# Side-chain swaps in a nanobody against a secretion needle subunit

The starting design is a 116-residue nanobody that sits along a largely helical surface of its target, the EscF/YscF/HrpA family type III secretion system needle major subunit from Alteromonadales. No binder here has been made or tested: structures and outcomes alike are computed.

Target: MAITWSAIEHKVYDTDKGNLKTVSTELQEVADATAGTLDSALADLKNDPNNPAMLANFQASVNEYSVVMSLVATVQKSIKDAMSTIVQKMG

Starting design: EVQLVESGGGQVETGGSLRLSCQASGSTFSSYAMAWFRQRPGKEREFVATILPVTGATTYGSSVKGRFTISRDNAKSTVYLQMNSLKPEDTAVYYCYAEGARSKSWGQGTQVTVSS

Predicted starting complex, target first:
């Protein structure tokens, strides 16, 4: 018997079939937007390289990108743990 | 490292509202991504909401989107979760979570119970 990803997603979080996929996709979109913000901050710094505010803004954008990527990993681990529990109960 | 303490949990009827607070102490709160997770009875911990430190961008779990709102007040080192239109399936222990570049911190959790 084949177990579909939709069936696993439904059992892992709640009755909403799209929850696992939607959350993962939305976080990835935020990460992409954060990369865009980082590009803009770098461009601003290049245009005014001796400005301490531009340097601080660039550093903050790098930090934000880093924490977003770590947060994605944390959410993915939560999903993996829930999937492992469901598979164990099925066996 | 940051220490997190949640408050505002309790019992509420279906359709009601609650506001959770999470007070942070320690390192620079303003550089952390803040999030809420919850653990419903018999289930694994699941993502609820997050708010980023610089852009303030938010992301919500699909089961709470449109009903819950995450916000932060960096001056008070506090993150909030406004929960509206509560349902029995929202019953869970809610955990505050802080993601920094070098550290991760969880709160101890606050119980939310939504009765029929």

Numbering is sequential along each chain. The binder's CDR1 loop meets target Asn63 and Val67, CDR2 spans target Glu26 and Glu64, and CDR3 lies against target Ser70, Leu71 and Thr74. Framework residues also contribute, including Phe47 against target Val23 and Val75.

Each variant swaps binder residues in the reference, the best design so far.

## 1. P53I/K104A

Problem: Would P53I/K104A, in CDR2 and CDR3, loosen the binder's hold?

Solution: Yes, it is predicted to. Pro53 rests against target Glu64 and Val67, while Lys104 only grazes Thr74. The variant has no reliable pose, and neither swap can be singled out.

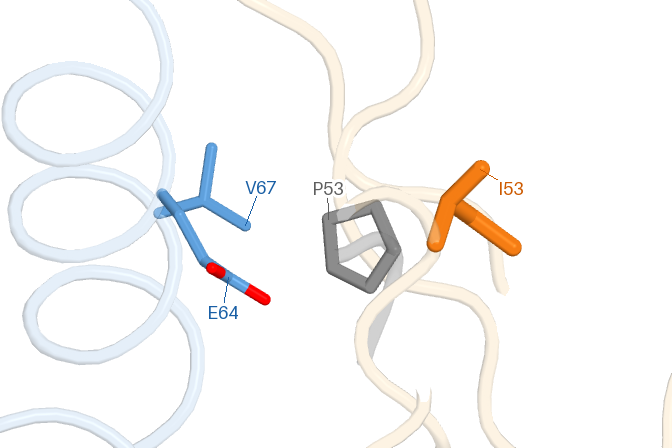
P53I beside target Glu64 and Val67, with the old side chain gray, the new orange and target residues blue. The close-ups each come from a single predicted structure, whose polar contacts are dashed; the description keeps to bonds found in a majority of the models.

## 2. K104Y

Problem: Would ordering K104Y give a better binder?

Solution: No, a worse one is predicted. An aromatic ring replaces the flexible lysine, and the placement becomes uncertain. Lysine's marginal contact with target Thr74 does not explain this.

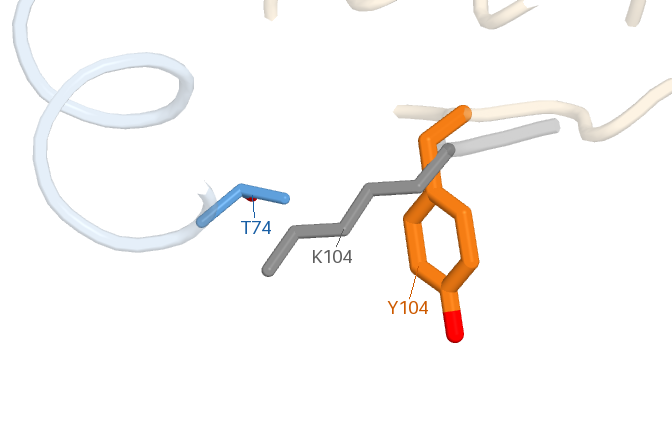
K104Y beside target Thr74.

## 3. E99N

Problem: Is E99N, in CDR3, a help, a hindrance or neither?

Solution: A predicted hindrance. Glu99 lies against target Val67, Ser70 and Leu71 and hydrogen-bonds to Thr74. Shorter, neutral asparagine yields no dependable pose, so reach or charge may matter.

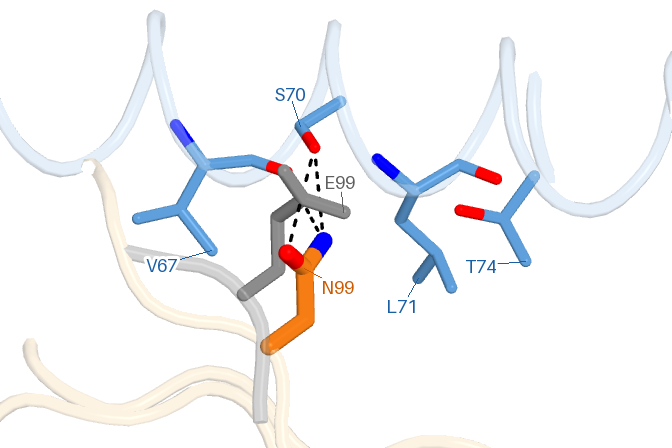
E99N among target Val67, Ser70, Leu71 and Thr74.

## 4. E99T

Problem: Would E99T compromise the grip on the target?

Solution: Yes, a weaker grip is expected. Threonine offers a hydroxyl in place of the carboxylate that bonds to target Thr74, and the model cannot settle on a placement.

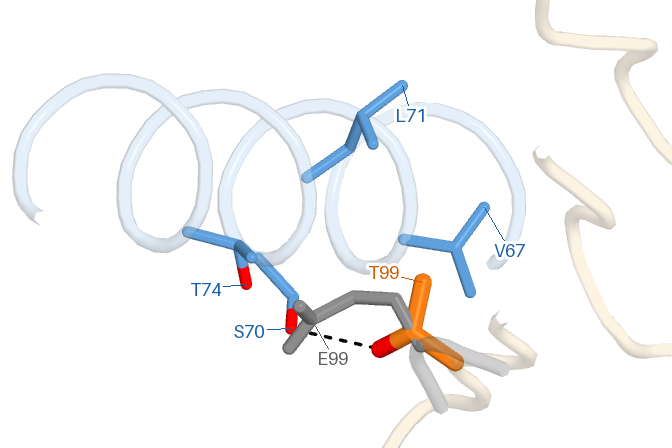
E99T near target Ser70 and Thr74.

## 5. T55N

Problem: Would T55N, in CDR2, make a better binder?

Solution: No, it is modelled as worse. Thr55 nestles against target Glu64, hydrogen-bonding through both backbone and side chain. Asparagine gives no trustworthy pose, suggesting that polarity alone cannot replace threonine's geometry.

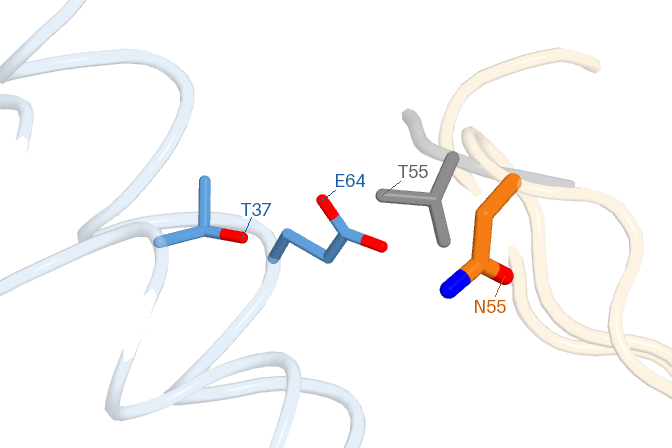
T55N with target Thr37 and Glu64.

## 6. A33W/P53Y

Problem: What is the verdict on A33W/P53Y, in CDR1 and CDR2?

Solution: A computed hindrance. Both original residues touch target Val67, and proline also meets Glu64. Two large rings may crowd this spot, though the uncertain pose cannot confirm it.

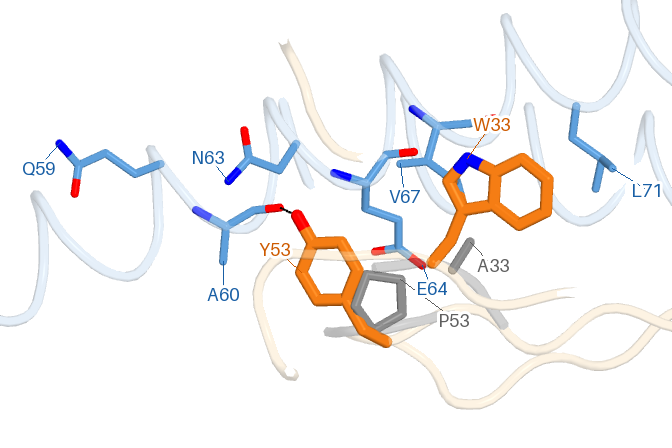
A33W/P53Y near target Asn63, Glu64 and Val67.

## 7. Y97W/E99D

Problem: Would Y97W/E99D, both in CDR3, weaken the hold?

Solution: Yes, by prediction. Tyr97 and Glu99 each touch target Leu71 and hydrogen-bond to Thr74. Removing the tyrosine hydroxyl while shortening the acid leaves no credible pose; either swap could be responsible.

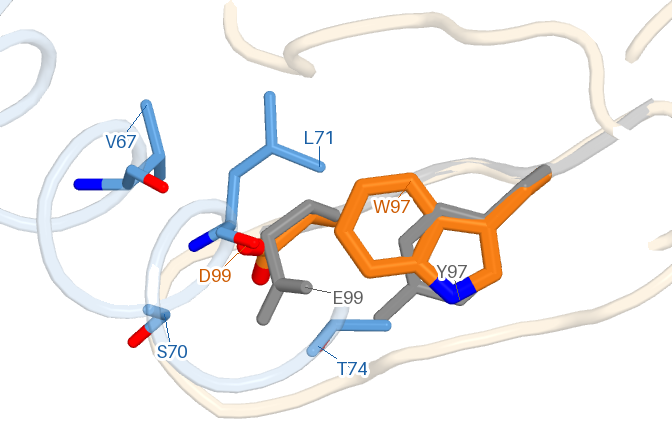
Y97W/E99D laid onto the reference's pose, near target Leu71 and Thr74.

## 8. E99S

Problem: Would choosing E99S improve the binder?

Solution: No, it is expected to bind less well. Serine lacks both the charge and the length with which glutamate meets target Thr74, and its placement is unresolved.

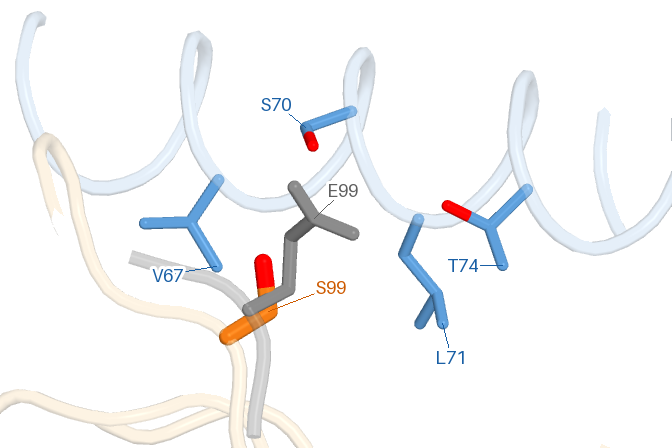
E99S near target Ser70 and Thr74.

## 9. T59V

Problem: Does T59V, in CDR2, help or hinder?

Solution: It is predicted to help, and becomes the reference. Valine keeps threonine's shape and its contacts with target Glu26 and Leu27, but trades the hydroxyl for a methyl, plausibly suiting the nonpolar leucine. Binder Ala57 now touches target Val30 and the Gly42 backbone bonds to target Lys89, while Arg40 and Glu46 lose contacts with target Tyr13.

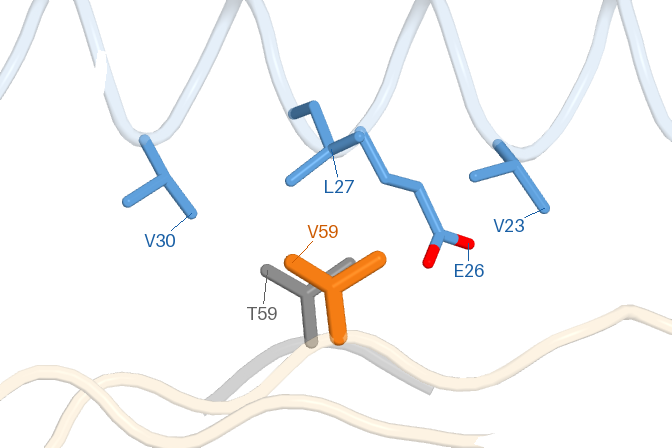
T59V beside target Glu26, Leu27 and Val30.

## 10. E99D

Problem: Would E99D compromise the hold of the T59V reference?

Solution: Unlikely; the predicted hold tightens, and E99D is carried forward with T59V. In this reference, Glu99 hydrogen-bonds to target Ser70. Aspartate keeps that bond and adds one to the Leu71 backbone, giving up the packing against Val67 and Leu71.

The shorter acid may let CDR3 settle closer: Ala101 gains target Ser66 and Val67, and Tyr97 regains its bond to Thr74. Some CDR2 packing and the bond to target Lys89 are lost. Variant 7 also had aspartate, but alongside Y97W and without T59V.

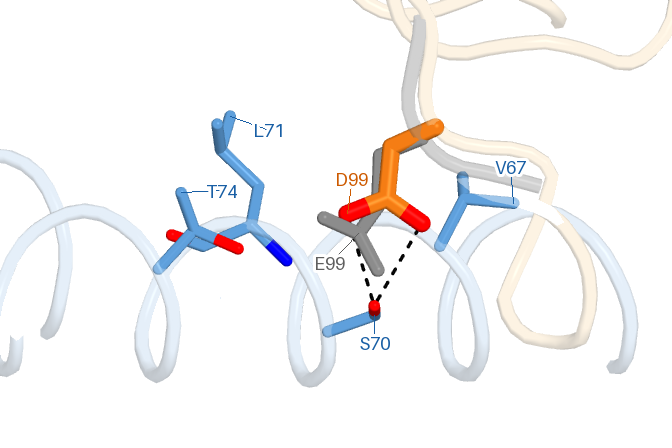
E99D among target Val67, Ser70, Leu71 and Thr74.

## 11. D99I

Problem: Would ordering D99I give a better binder?

Solution: No, a far worse one is predicted. Isoleucine still touches target Ser70, but its hydrocarbon side chain cannot make aspartate's hydrogen bonds. Binder Ala101 loses its packing, and Lys104 loses a bond it makes to target Thr74 in the reference.

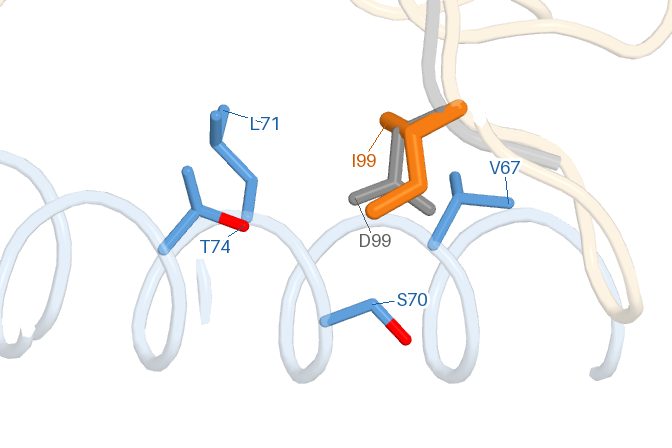
D99I near target Ser70 and Leu71.

## 12. T55H

Problem: Is T55H a help, a hindrance or neither?

Solution: A modelled hindrance. Histidine only brushes target Glu64, forfeiting threonine's hydrogen bonds. Binder Leu52 and Val54 also lose contacts with that glutamate, suggesting that threonine helps seat the whole loop.

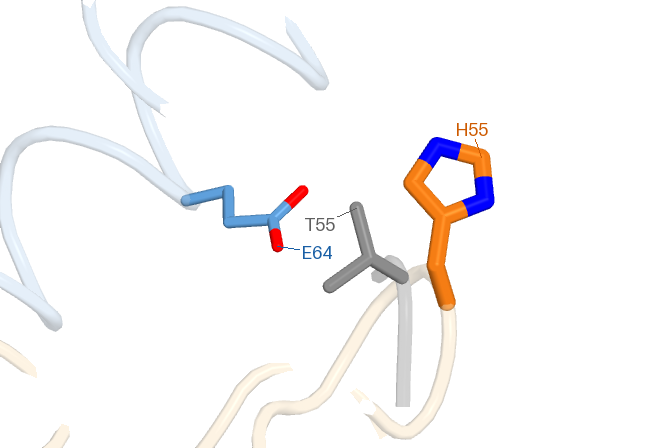
T55H beside target Glu64.

## 13. D99S

Problem: Would D99S loosen the binder's grip?

Solution: Yes, greatly, in the prediction. Serine keeps a hydrogen bond to target Ser70 but loses the one to the Leu71 backbone, and binder Ala101 and Lys104 lose their contacts. A small polar group is apparently not enough.

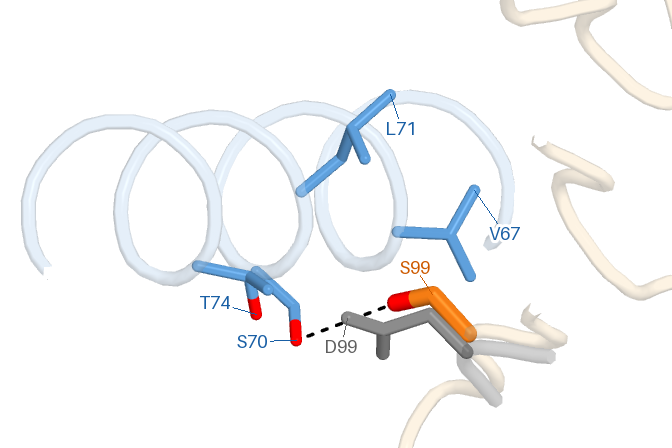
D99S near target Ser70 and Leu71.

## 14. G100F

Problem: Would G100F, in CDR3, make a better binder?

Solution: No, it is computed to be far worse. Gly100 scarcely meets target Val67, and phenylalanine leaves no reliable pose. The loop may need glycine's flexibility or small size.

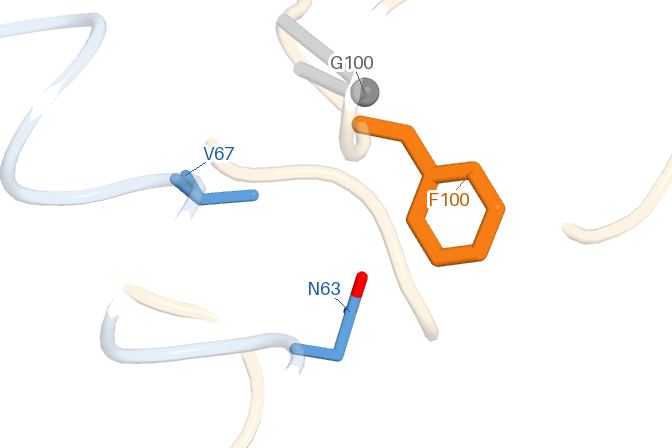
G100F near target Asn63 and Val67.

## 15. P53N/D99R

Problem: What is the verdict on P53N/D99R?

Solution: A large predicted hindrance, with no convincing pose. The variant replaces both the proline against target Val67 and the acid bonded to Ser70 and Leu71. Long, positive arginine is a plausible misfit, but its effect is not isolated.

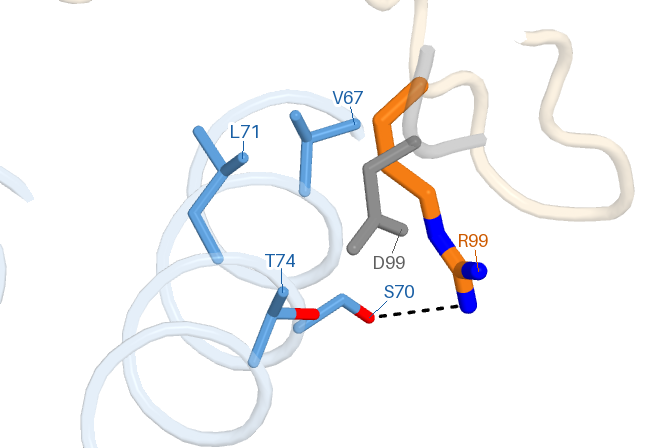
D99R among target Val67, Ser70, Leu71 and Thr74.

## 16. S31R/V54Q

Problem: Would S31R/V54Q, in CDR1 and CDR2, compromise the hold?

Solution: Unlikely; a firmer hold is predicted, and both swaps join the reference. Arg31 keeps serine's backbone bond to target Asn63 and adds packing there. Gln54 preserves valine's contacts with target Ala60 and Glu64, while its amide adds hydrogen bonds to Asn57 and Ser61, including the latter's backbone. Longer polar side chains seem to suit this patch, though neither is tried alone.

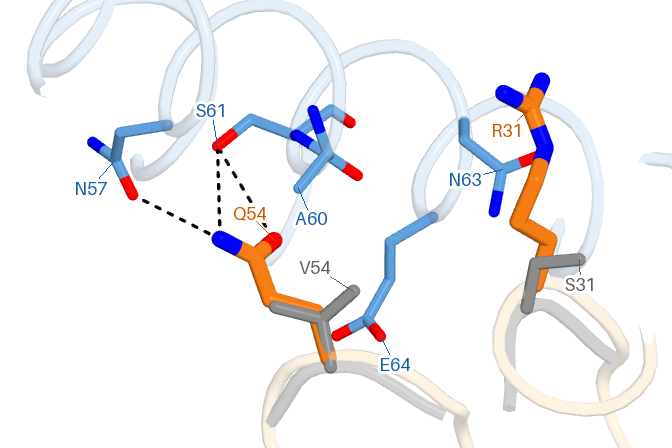
S31R/V54Q with target Asn57, Ser61, Asn63 and Glu64.

## 17. A101L

Problem: Would choosing A101L, in CDR3, improve the binder?

Solution: No, weaker binding is expected. Alanine touches target Ser66 and Val67, whereas leucine keeps only Ser66. Although binder Val59 gains contact with target Val30, the larger side chain appears to fit its own site less well.

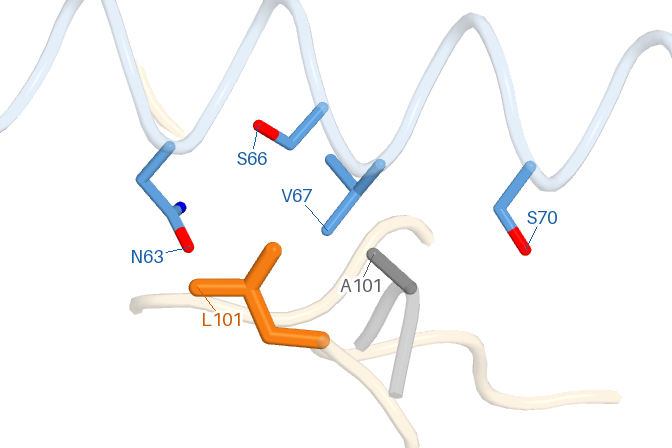
A101L beside target Ser66 and Val67.

## 18. L52Y/T55H

Problem: Does L52Y/T55H, both in CDR2, help or hinder?

Solution: It hinders greatly in the model. Tyr52 keeps leucine's contact with target Val68 and gains Val30 and Leu71, but leaves Glu64. His55 abandons Glu64 too, merely skimming target Thr37, and Gln54 loses its bonds to target Asn57 and the Ser61 backbone. T55H is already unfavorable alone in an earlier reference, so tyrosine's share is unclear.

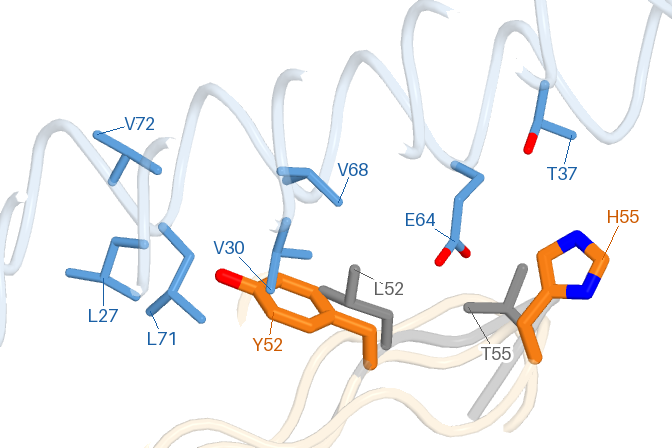
L52Y/T55H near target Val30, Thr37, Glu64, Val68 and Leu71.

## 19. D99E

Problem: Would D99E weaken the binder's hold?

Solution: Yes, it is predicted to. Glutamate packs more broadly and bonds to target Thr74, but gives up aspartate's bonds to Ser70 and the Leu71 backbone. Binder Ala101 loses its contacts, while Leu52 and Pro53 regain some. With charge unchanged, length is the likely cause.

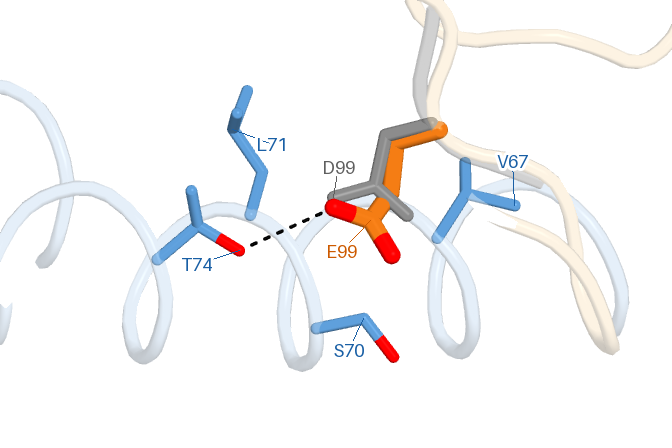
D99E among target Val67, Ser70, Leu71 and Thr74.

## What the target wants

The best design carries S31R/V54Q/T59V/E99D. It is predicted to bind far better than the start, with moderate confidence in the modelled interface.

Final design: EVQLVESGGGQVETGGSLRLSCQASGSTFSRYAMAWFRQRPGKEREFVATILPQTGATVYGSSVKGRFTISRDNAKSTVYLQMNSLKPEDTAVYYCYADGARSKSWGQGTQVTVSS

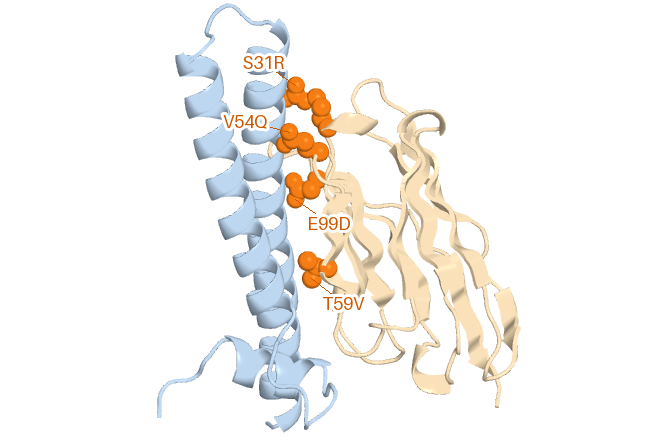
The final complex, with the target pale blue, the binder pale orange and side chains that differ from the start as orange spheres.

In CDR3, the predictions favor a short acid at binder position 99, bonding to target Ser70 and the Leu71 backbone. Small Gly100 and Ala101 follow it, with Tyr97 and Lys104 bonding to target Thr74. In CDR2, they favor threonine at 55 against target Glu64 and nonpolar valine at 59 against target Leu27. As a pair, binder Arg31 and Gln54 suit the target's polar Asn57, Ser61 and Asn63. Binder Phe47 and the salt bridge from Lys65 to target Glu26 persist, but are never varied.

The predictions discourage neutral or longer side chains at binder position 99, bulk at 100 or 101, tyrosine at 104, and asparagine or histidine at 55. Replacing Ala33, Leu52, Pro53 or Tyr97 also looks unfavorable, though that evidence comes only from paired swaps.